# Nanobody design review: the APOBEC-3G interface

Target, DNA dC→dU-editing enzyme APOBEC-3G: MAAREIVCYEVEHMHNGTWVPLHQHRGFILNKASNNPGFPEGRHGELCLLDLISFWKLDLAQCYRVTCFISWSPCFSCAEKVAEFLQENPHVNLRIFAARIYDYQQGYKKGLRRLDRAGASISVMKYSEFRHCWDTFVDHRGHPFQPWEGLDEHSQDLSGRLQAVLQGN

Starting nanobody, with residues numbered sequentially along the chain rather than by an antibody scheme: QVQLVESGGGLVQPGGSLRLSCAASRSISDADLVGWYRQAPGKERESVASHFTDEPPYYADSVKGRFTISRDNAKNTVYLQMNSLKPEDTAVYYCTTASNDPFGESWGQGTQVTVSS

Every structure and every outcome described here was computed, and none has been tested at the bench.

## The CDR1 loop

Step 1 changed the binder's Asp32 to Ser, in CDR1. Predicted affinity was essentially unchanged, so the best design so far remained the starting one. Asp32 had made no steady contact with the target, and Ser32 made none either. Swapping a charged side chain for a small neutral one probably mattered little because nothing on the target depended on it.

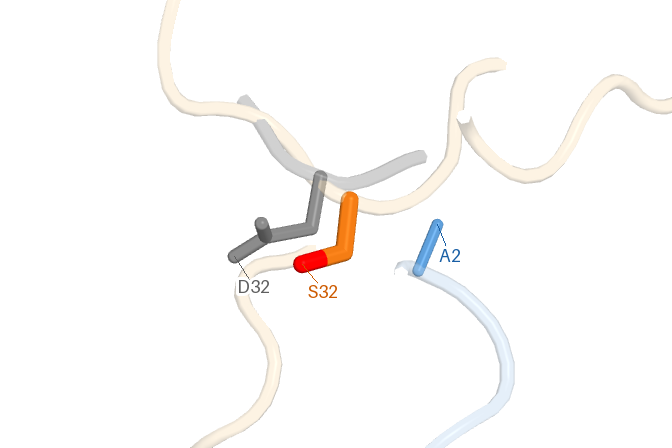
Asp32 to Ser, with the old side chain in gray, the new one in orange and the target's Ala2 in blue. Throughout, dashed lines are the polar contacts of just the one model drawn; the text goes by what most predictions agree on, which may be fewer bonds.

## CDR3 beside the target's Ser71 and Arg100

Step 2 changed the binder's Asp101 to Met, in the middle of CDR3. The variant was predicted to bind far more weakly and was set aside. Asp101 had hydrogen-bonded to the target's Arg100 through its backbone, not its side chain. With Met101, the prediction no longer settled on a convincing way to dock. Since the acidic group had no listed target contact of its own, its value may lie in helping the loop hold its shape, though the contacts cannot confirm that.

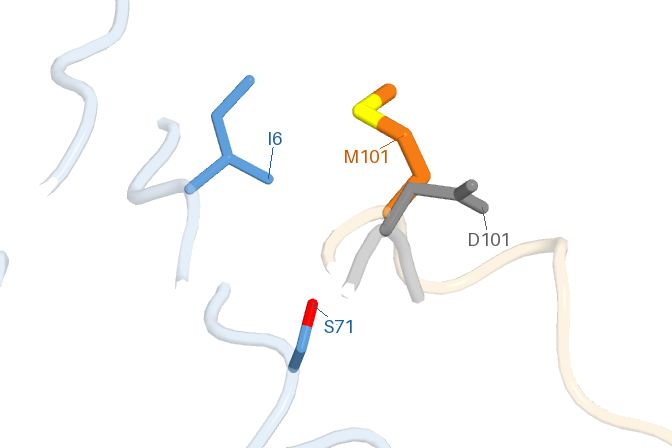
Asp101 to Met, with the target's Ile6 and Ser71.

Step 3 changed the binder's Ser99 to Thr, near the start of CDR3. Computed binding went up, and Thr99 was carried forward. The residue's own contact stayed the same: a backbone hydrogen bond to the target's Arg100. The differences appeared further along the loop, where the binder's Pro102 gained a backbone hydrogen bond to Arg100 and its Glu105 gained a salt bridge with that same arginine. Threonine keeps serine's hydroxyl and adds a methyl group, and that small increase in bulk may have steadied the loop.

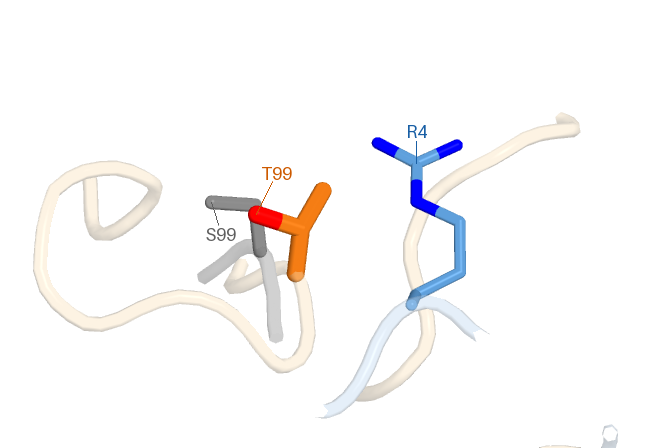
Ser99 to Thr, with the target's Arg4.

Step 4 changed the binder's Asn100 to Tyr, the next residue in CDR3. The variant came out ahead in the prediction and became the best design so far, now with Thr99 and Tyr100. Asn100 had rested against the target's Arg4 and Glu5, and its backbone had hydrogen-bonded to Ser71. Tyr100 kept the backbone bond and placed its side chain against the target's Trp72. A large aromatic ring offers a tryptophan much more surface than a small polar amide does, which is a likely reason for the gain.

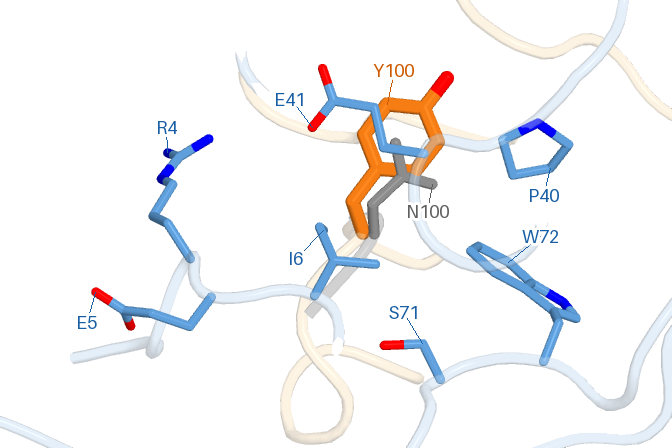
Asn100 to Tyr, with the target's Arg4, Glu5, Ile6, Ser71 and Trp72 among the residues drawn.

## CDR2 at the aromatic patch, and the CDR3 turn

Step 5 changed the binder's Phe52 to Arg, in CDR2. Predicted affinity fell sharply, and Phe52 was kept. Its ring had sat among three aromatic residues of the target, Trp72, Tyr102 and Tyr104. With Arg52, no dependable docked arrangement emerged. The likely problem is that a long, charged side chain is a poor replacement for a greasy ring in such surroundings.

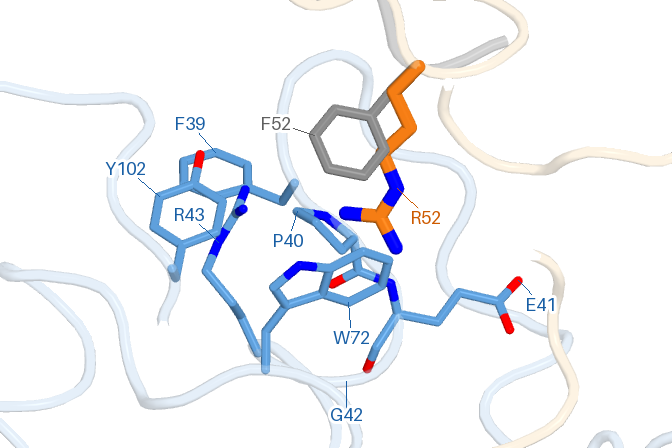
Phe52 to Arg, the variant laid onto the earlier design's pose, with the target's Trp72 and Tyr102 among the residues drawn.

Step 6 changed the binder's Gly104 to Thr, late in CDR3. This substitution is expected to reduce affinity by a large margin, and the best design so far stood. Gly104 had made only slight contact with the target's Arg100, yet with Thr104 the docking became unreliable. Glycine has no side chain and can adopt backbone shapes that other residues avoid, so the loop may need that freedom here. The contacts alone do not settle the matter.

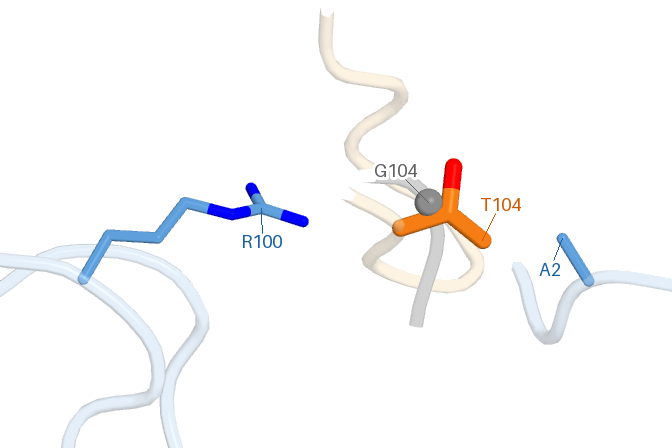
Gly104 to Thr, the variant laid onto the earlier design's pose, with the target's Ala2 and Arg100.

Step 7 changed the binder's Pro102 to Lys, in the centre of CDR3. Computed binding went down by a wide margin, and Pro102 stayed. The proline had touched the target's Met125 and hydrogen-bonded to Arg100 through its backbone. Lys102 left the model without a trustworthy pose. Lysine is flexible where proline is rigid, and losing that stiffness may have cost the loop its shape.

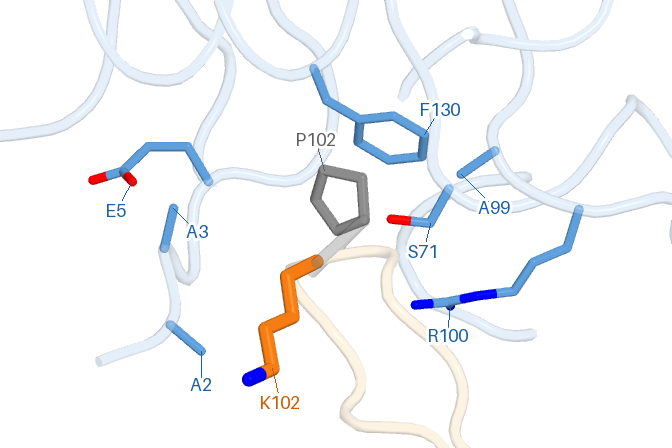
Pro102 to Lys, the variant laid onto the earlier design's pose, with the target's Ser71, Arg100 and Phe130 among the residues drawn.

Step 8 changed the binder's Thr99 to Gln, at the CDR3 position already altered in step 3. The variant fell far behind in the prediction, so Thr99 remained. Gln99 kept the backbone hydrogen bond to the target's Arg100, but its neighbors moved: the binder's Tyr100 left Trp72 for the target's Ile6, and its Phe103 picked up contact with Trp148. Glutamine is longer than threonine, and the extra length may have pushed the loop out of place.

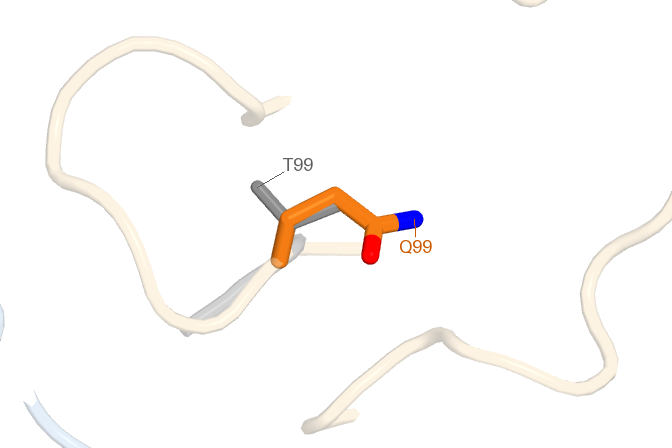
Thr99 to Gln, where no target residue is close enough to be drawn.

## The edge of CDR2, and CDR3 against Trp72

Step 9 changed the binder's Tyr58 to Val, at the far end of CDR2. It was predicted to bind more tightly, and Val58 joined Thr99 and Tyr100 in the best design so far. Tyr58 had lain against the target's Tyr104, whereas Val58 only grazed it. The binder's Tyr37 also lost a hydrogen bond to Tyr104. In return, the binder's Glu55 formed a salt bridge with the target's Arg4. That new pairing of opposite charges may outweigh the lost contacts, but the contact changes pull in both directions and do not fully explain the gain.

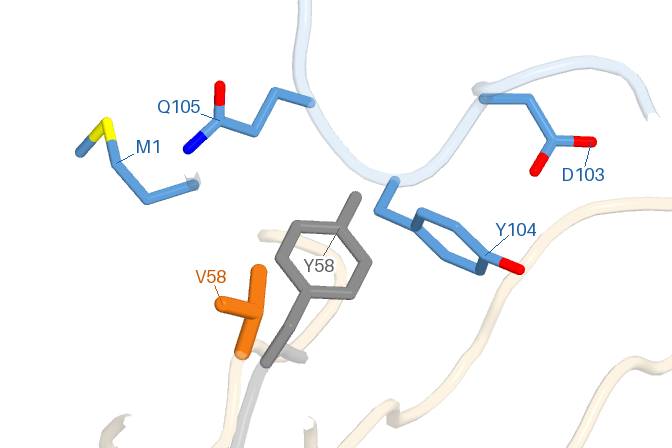
Tyr58 to Val, with the target's Met1, Asp103, Tyr104 and Gln105.

Step 10 changed the binder's Tyr100 to Glu, in CDR3. The result was a large predicted loss, and Tyr100 was retained. By this point the tyrosine was in contact with the target's Ala3, Arg4, Glu5 and Trp72, with its backbone bonded to Ser71. Glu100 preserved that bond, gained a salt bridge with Arg4 and a backbone-to-backbone bond with Ile6, but left Trp72. Two other salt bridges also disappeared, from the binder's Glu55 to Arg4 and from its Glu44 to Lys109. One new charge pair apparently did not make up for losing the ring and these contacts.

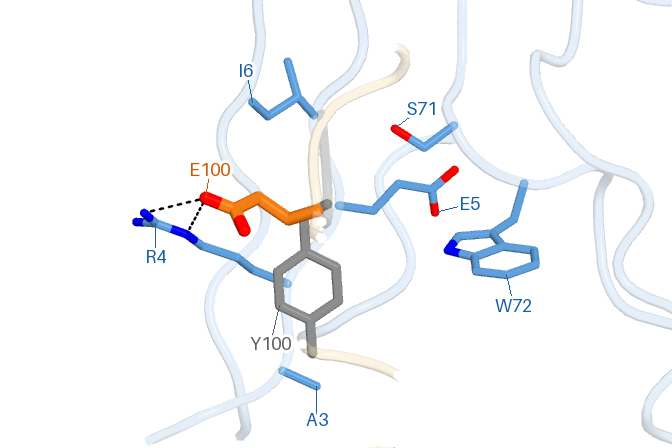
Tyr100 to Glu, with the target's Ala3, Arg4, Glu5, Ile6, Ser71 and Trp72.

Step 11 changed the same binder residue, Tyr100, to His. Predicted affinity again dropped a long way, leaving the best design so far as it was. His100 held the backbone bond to the target's Ser71 and touched Arg4 and Ile6, but no longer reached Trp72. The whole binder shifted, and its Tyr37 gave up its contacts with Asp103 and Tyr104. Histidine is aromatic too, but its ring is smaller and more polar, which may make it a weaker partner for tryptophan.

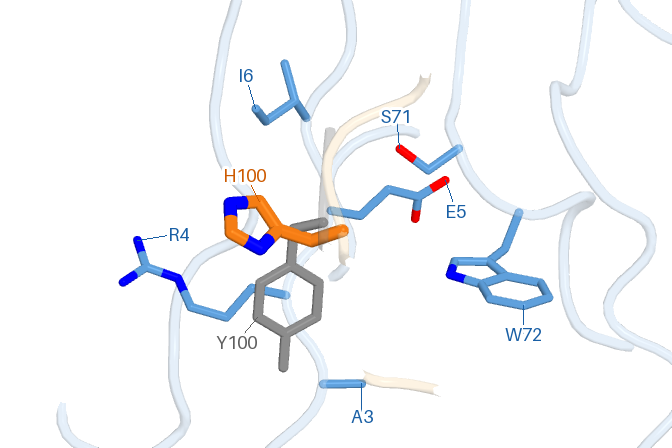
Tyr100 to His, with the target's Ala3, Arg4, Glu5, Ile6, Ser71 and Trp72.

## The Tyr104 face and the Arg100 contacts

Step 12 changed the binder's Phe52 to Thr, in CDR2. The variant is expected to bind much more weakly, and Phe52 was kept once more. Thr52 had no steady hold on the target, so the contacts with Trp72, Tyr102 and Tyr104 all went. The Glu55 salt bridge with Arg4 and the Pro102 backbone bond to Arg100 were lost as well. Threonine is probably too small to fill the space of a phenylalanine ring.

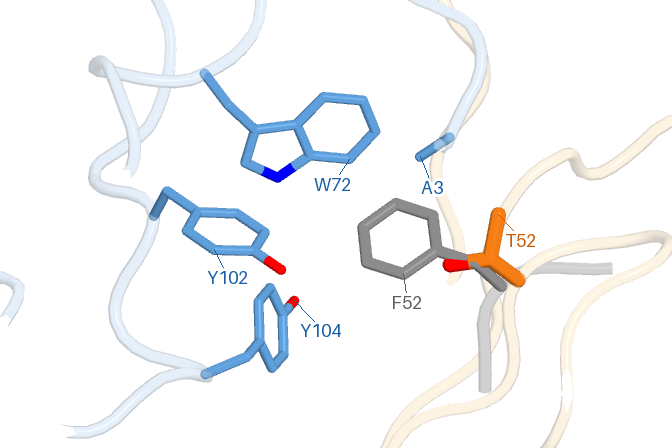
Phe52 to Thr, with the target's Ala3, Trp72, Tyr102 and Tyr104.

Step 13 changed the binder's Pro102 to Gly, in CDR3. Computed binding fell steeply, and the proline stayed in place. Its contact with the target's Met125 and its backbone bond to Arg100 could no longer be relied on, because no clear docked position was found. Glycine is the most flexible residue, so this result, like the lysine one, is consistent with a need for proline's rigidity.

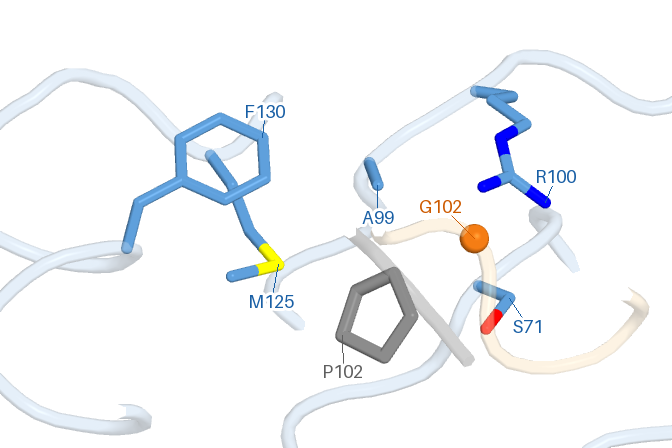
Pro102 to Gly, the variant laid onto the earlier design's pose, with the target's Ser71, Ala99, Arg100, Met125 and Phe130.

Step 14 changed the binder's Ser50 to Phe, in CDR2. It came out far behind in the prediction, and Ser50 remained. Both residues lay against the target's Tyr104, so the position did not lose its own contact. Around it, however, the binder's Ser47 came away from Tyr104 and its Glu44 lost the salt bridge with Lys109. The bulky ring may have crowded a place that suits a small side chain.

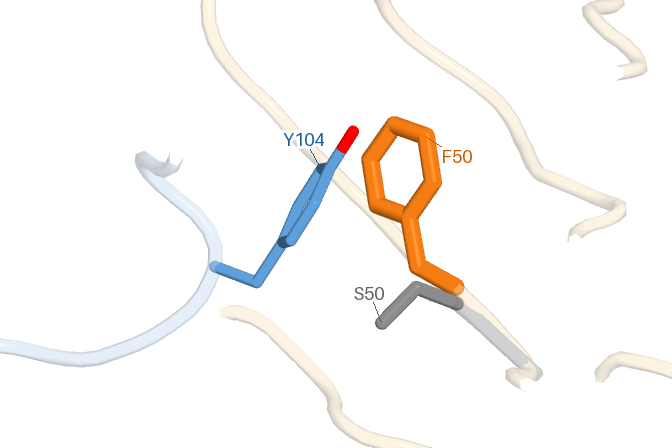
Ser50 to Phe, with the target's Tyr104.

Step 15 changed the binder's Glu105 to Asp, near the end of CDR3. Predicted affinity fell heavily, and Glu105 was kept. The glutamate had packed against the target's Arg100, paired with its charge and hydrogen-bonded to His154. Asp105 kept only the salt bridge. Aspartate carries the same charge on a shorter side chain, so it may simply not reach far enough to do all three jobs. Contacts elsewhere shifted too, including the loss of the Glu44 salt bridge with Lys109.

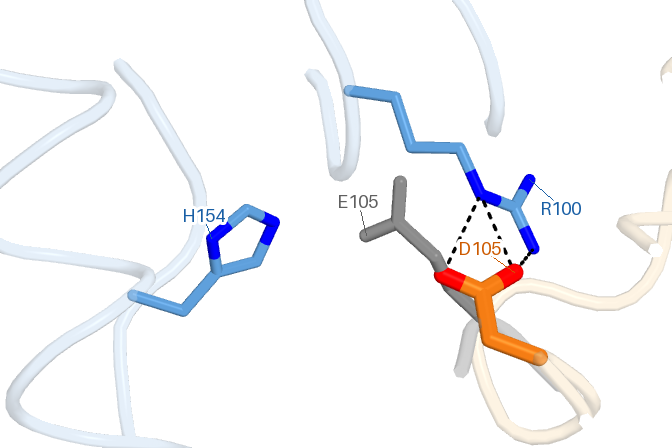
Glu105 to Asp, with the target's Arg100 and His154.

Step 16 changed the binder's Tyr100 to Arg, in CDR3. This was another large drop in computed binding, and the tyrosine held its place. Arg100 of the binder kept the backbone bond to the target's Ser71 and touched Arg4 and Ile6, but it lost Trp72. It also brought a positive charge close to the target's positively charged Arg4, which is likely to be unfavorable.

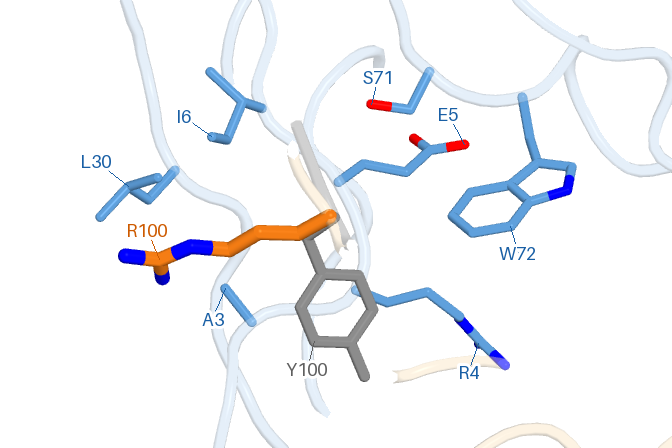
Tyr100 to Arg, with the target's Arg4, Glu5, Ile6, Ser71 and Trp72 among the residues drawn.

Step 17 changed the binder's Asp101 to Gly, in CDR3. The variant was predicted to bind far more weakly, and Asp101 stayed. As with methionine, no dependable pose remained to preserve the backbone bond to the target's Arg100. Both replacements remove the acidic group, which may help to order the loop, but the contacts do not show how.

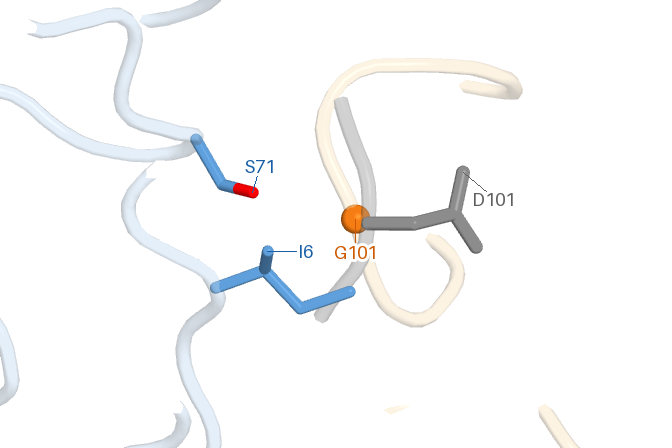
Asp101 to Gly, with the target's Ile6 and Ser71.

Step 18 changed the binder's Glu55 to Met, in CDR2. A severe loss of affinity was predicted, and Glu55 was retained. Its salt bridge with the target's Arg4 vanished, Met55 found no steady contact of its own, and the binder shifted on the surface. An uncharged side chain cannot replace that ionic pairing, which probably contributed to the loss.

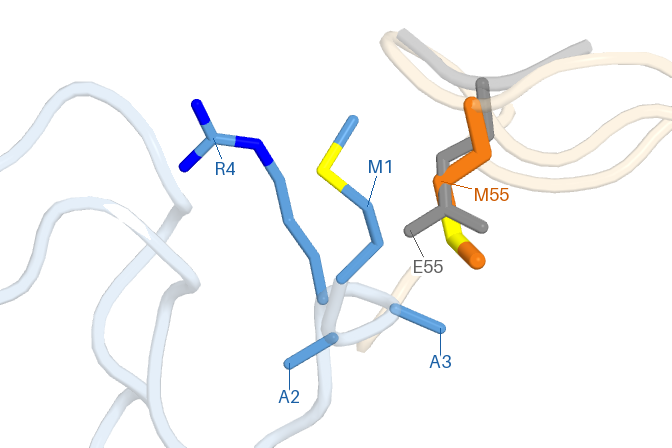
Glu55 to Met, with the target's Met1, Ala2, Ala3 and Arg4.

The best design overall was therefore the one reached at step 9, carrying Ser99 to Thr, Asn100 to Tyr and Tyr58 to Val. It was predicted to bind far more tightly than the starting nanobody.

Final design: QVQLVESGGGLVQPGGSLRLSCAASRSISDADLVGWYRQAPGKERESVASHFTDEPPVYADSVKGRFTISRDNAKNTVYLQMNSLKPEDTAVYYCTTATYDPFGESWGQGTQVTVSS

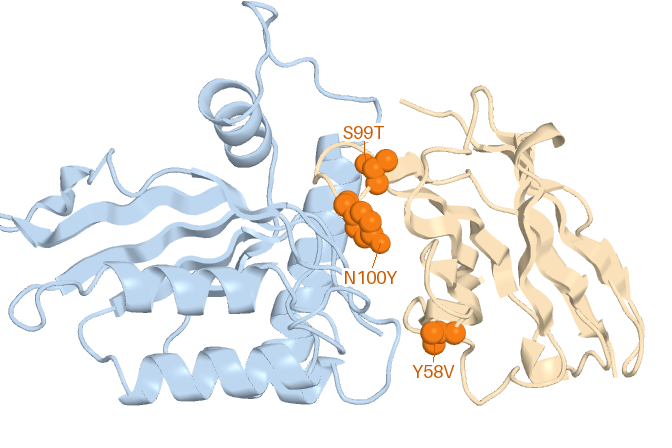
The whole final complex, with the target in pale blue, the binder in pale orange and the side chains that differ from the start as orange spheres.

## What this target wants from a binder

The predictions favor an aromatic anchor at each of two binder positions. Phe52 in CDR2 serves the target's Trp72, Tyr102 and Tyr104, and neither arginine nor threonine could stand in for it. Tyr100 in CDR3 reaches Trp72, and it outranked asparagine, glutamate, histidine and arginine. Polar or charged replacements are best avoided at both.

Acidic side chains suit the target's arginines. Glu105 appears to need its full length to serve Arg100 and His154 together, and Glu55 is favored opposite Arg4, although only methionine was tried in its place.

The CDR3 backbone seems to need careful handling. Keeping Asp101, Pro102 and Gly104 is the safer choice, since every replacement tried there undid the predicted docking. At position 99, threonine was preferred to serine, while the longer glutamine did badly.

Near Tyr104, small is the better guess: Ser50 did not tolerate phenylalanine, and valine beat tyrosine at position 58, for reasons that remain unclear. Position 32 looks free to vary, at least between aspartate and serine. Phe103 was never changed, but it sits among the target's Phe130, Cys133, Trp134, Val138 and Phe145, so its contacts argue for leaving it alone.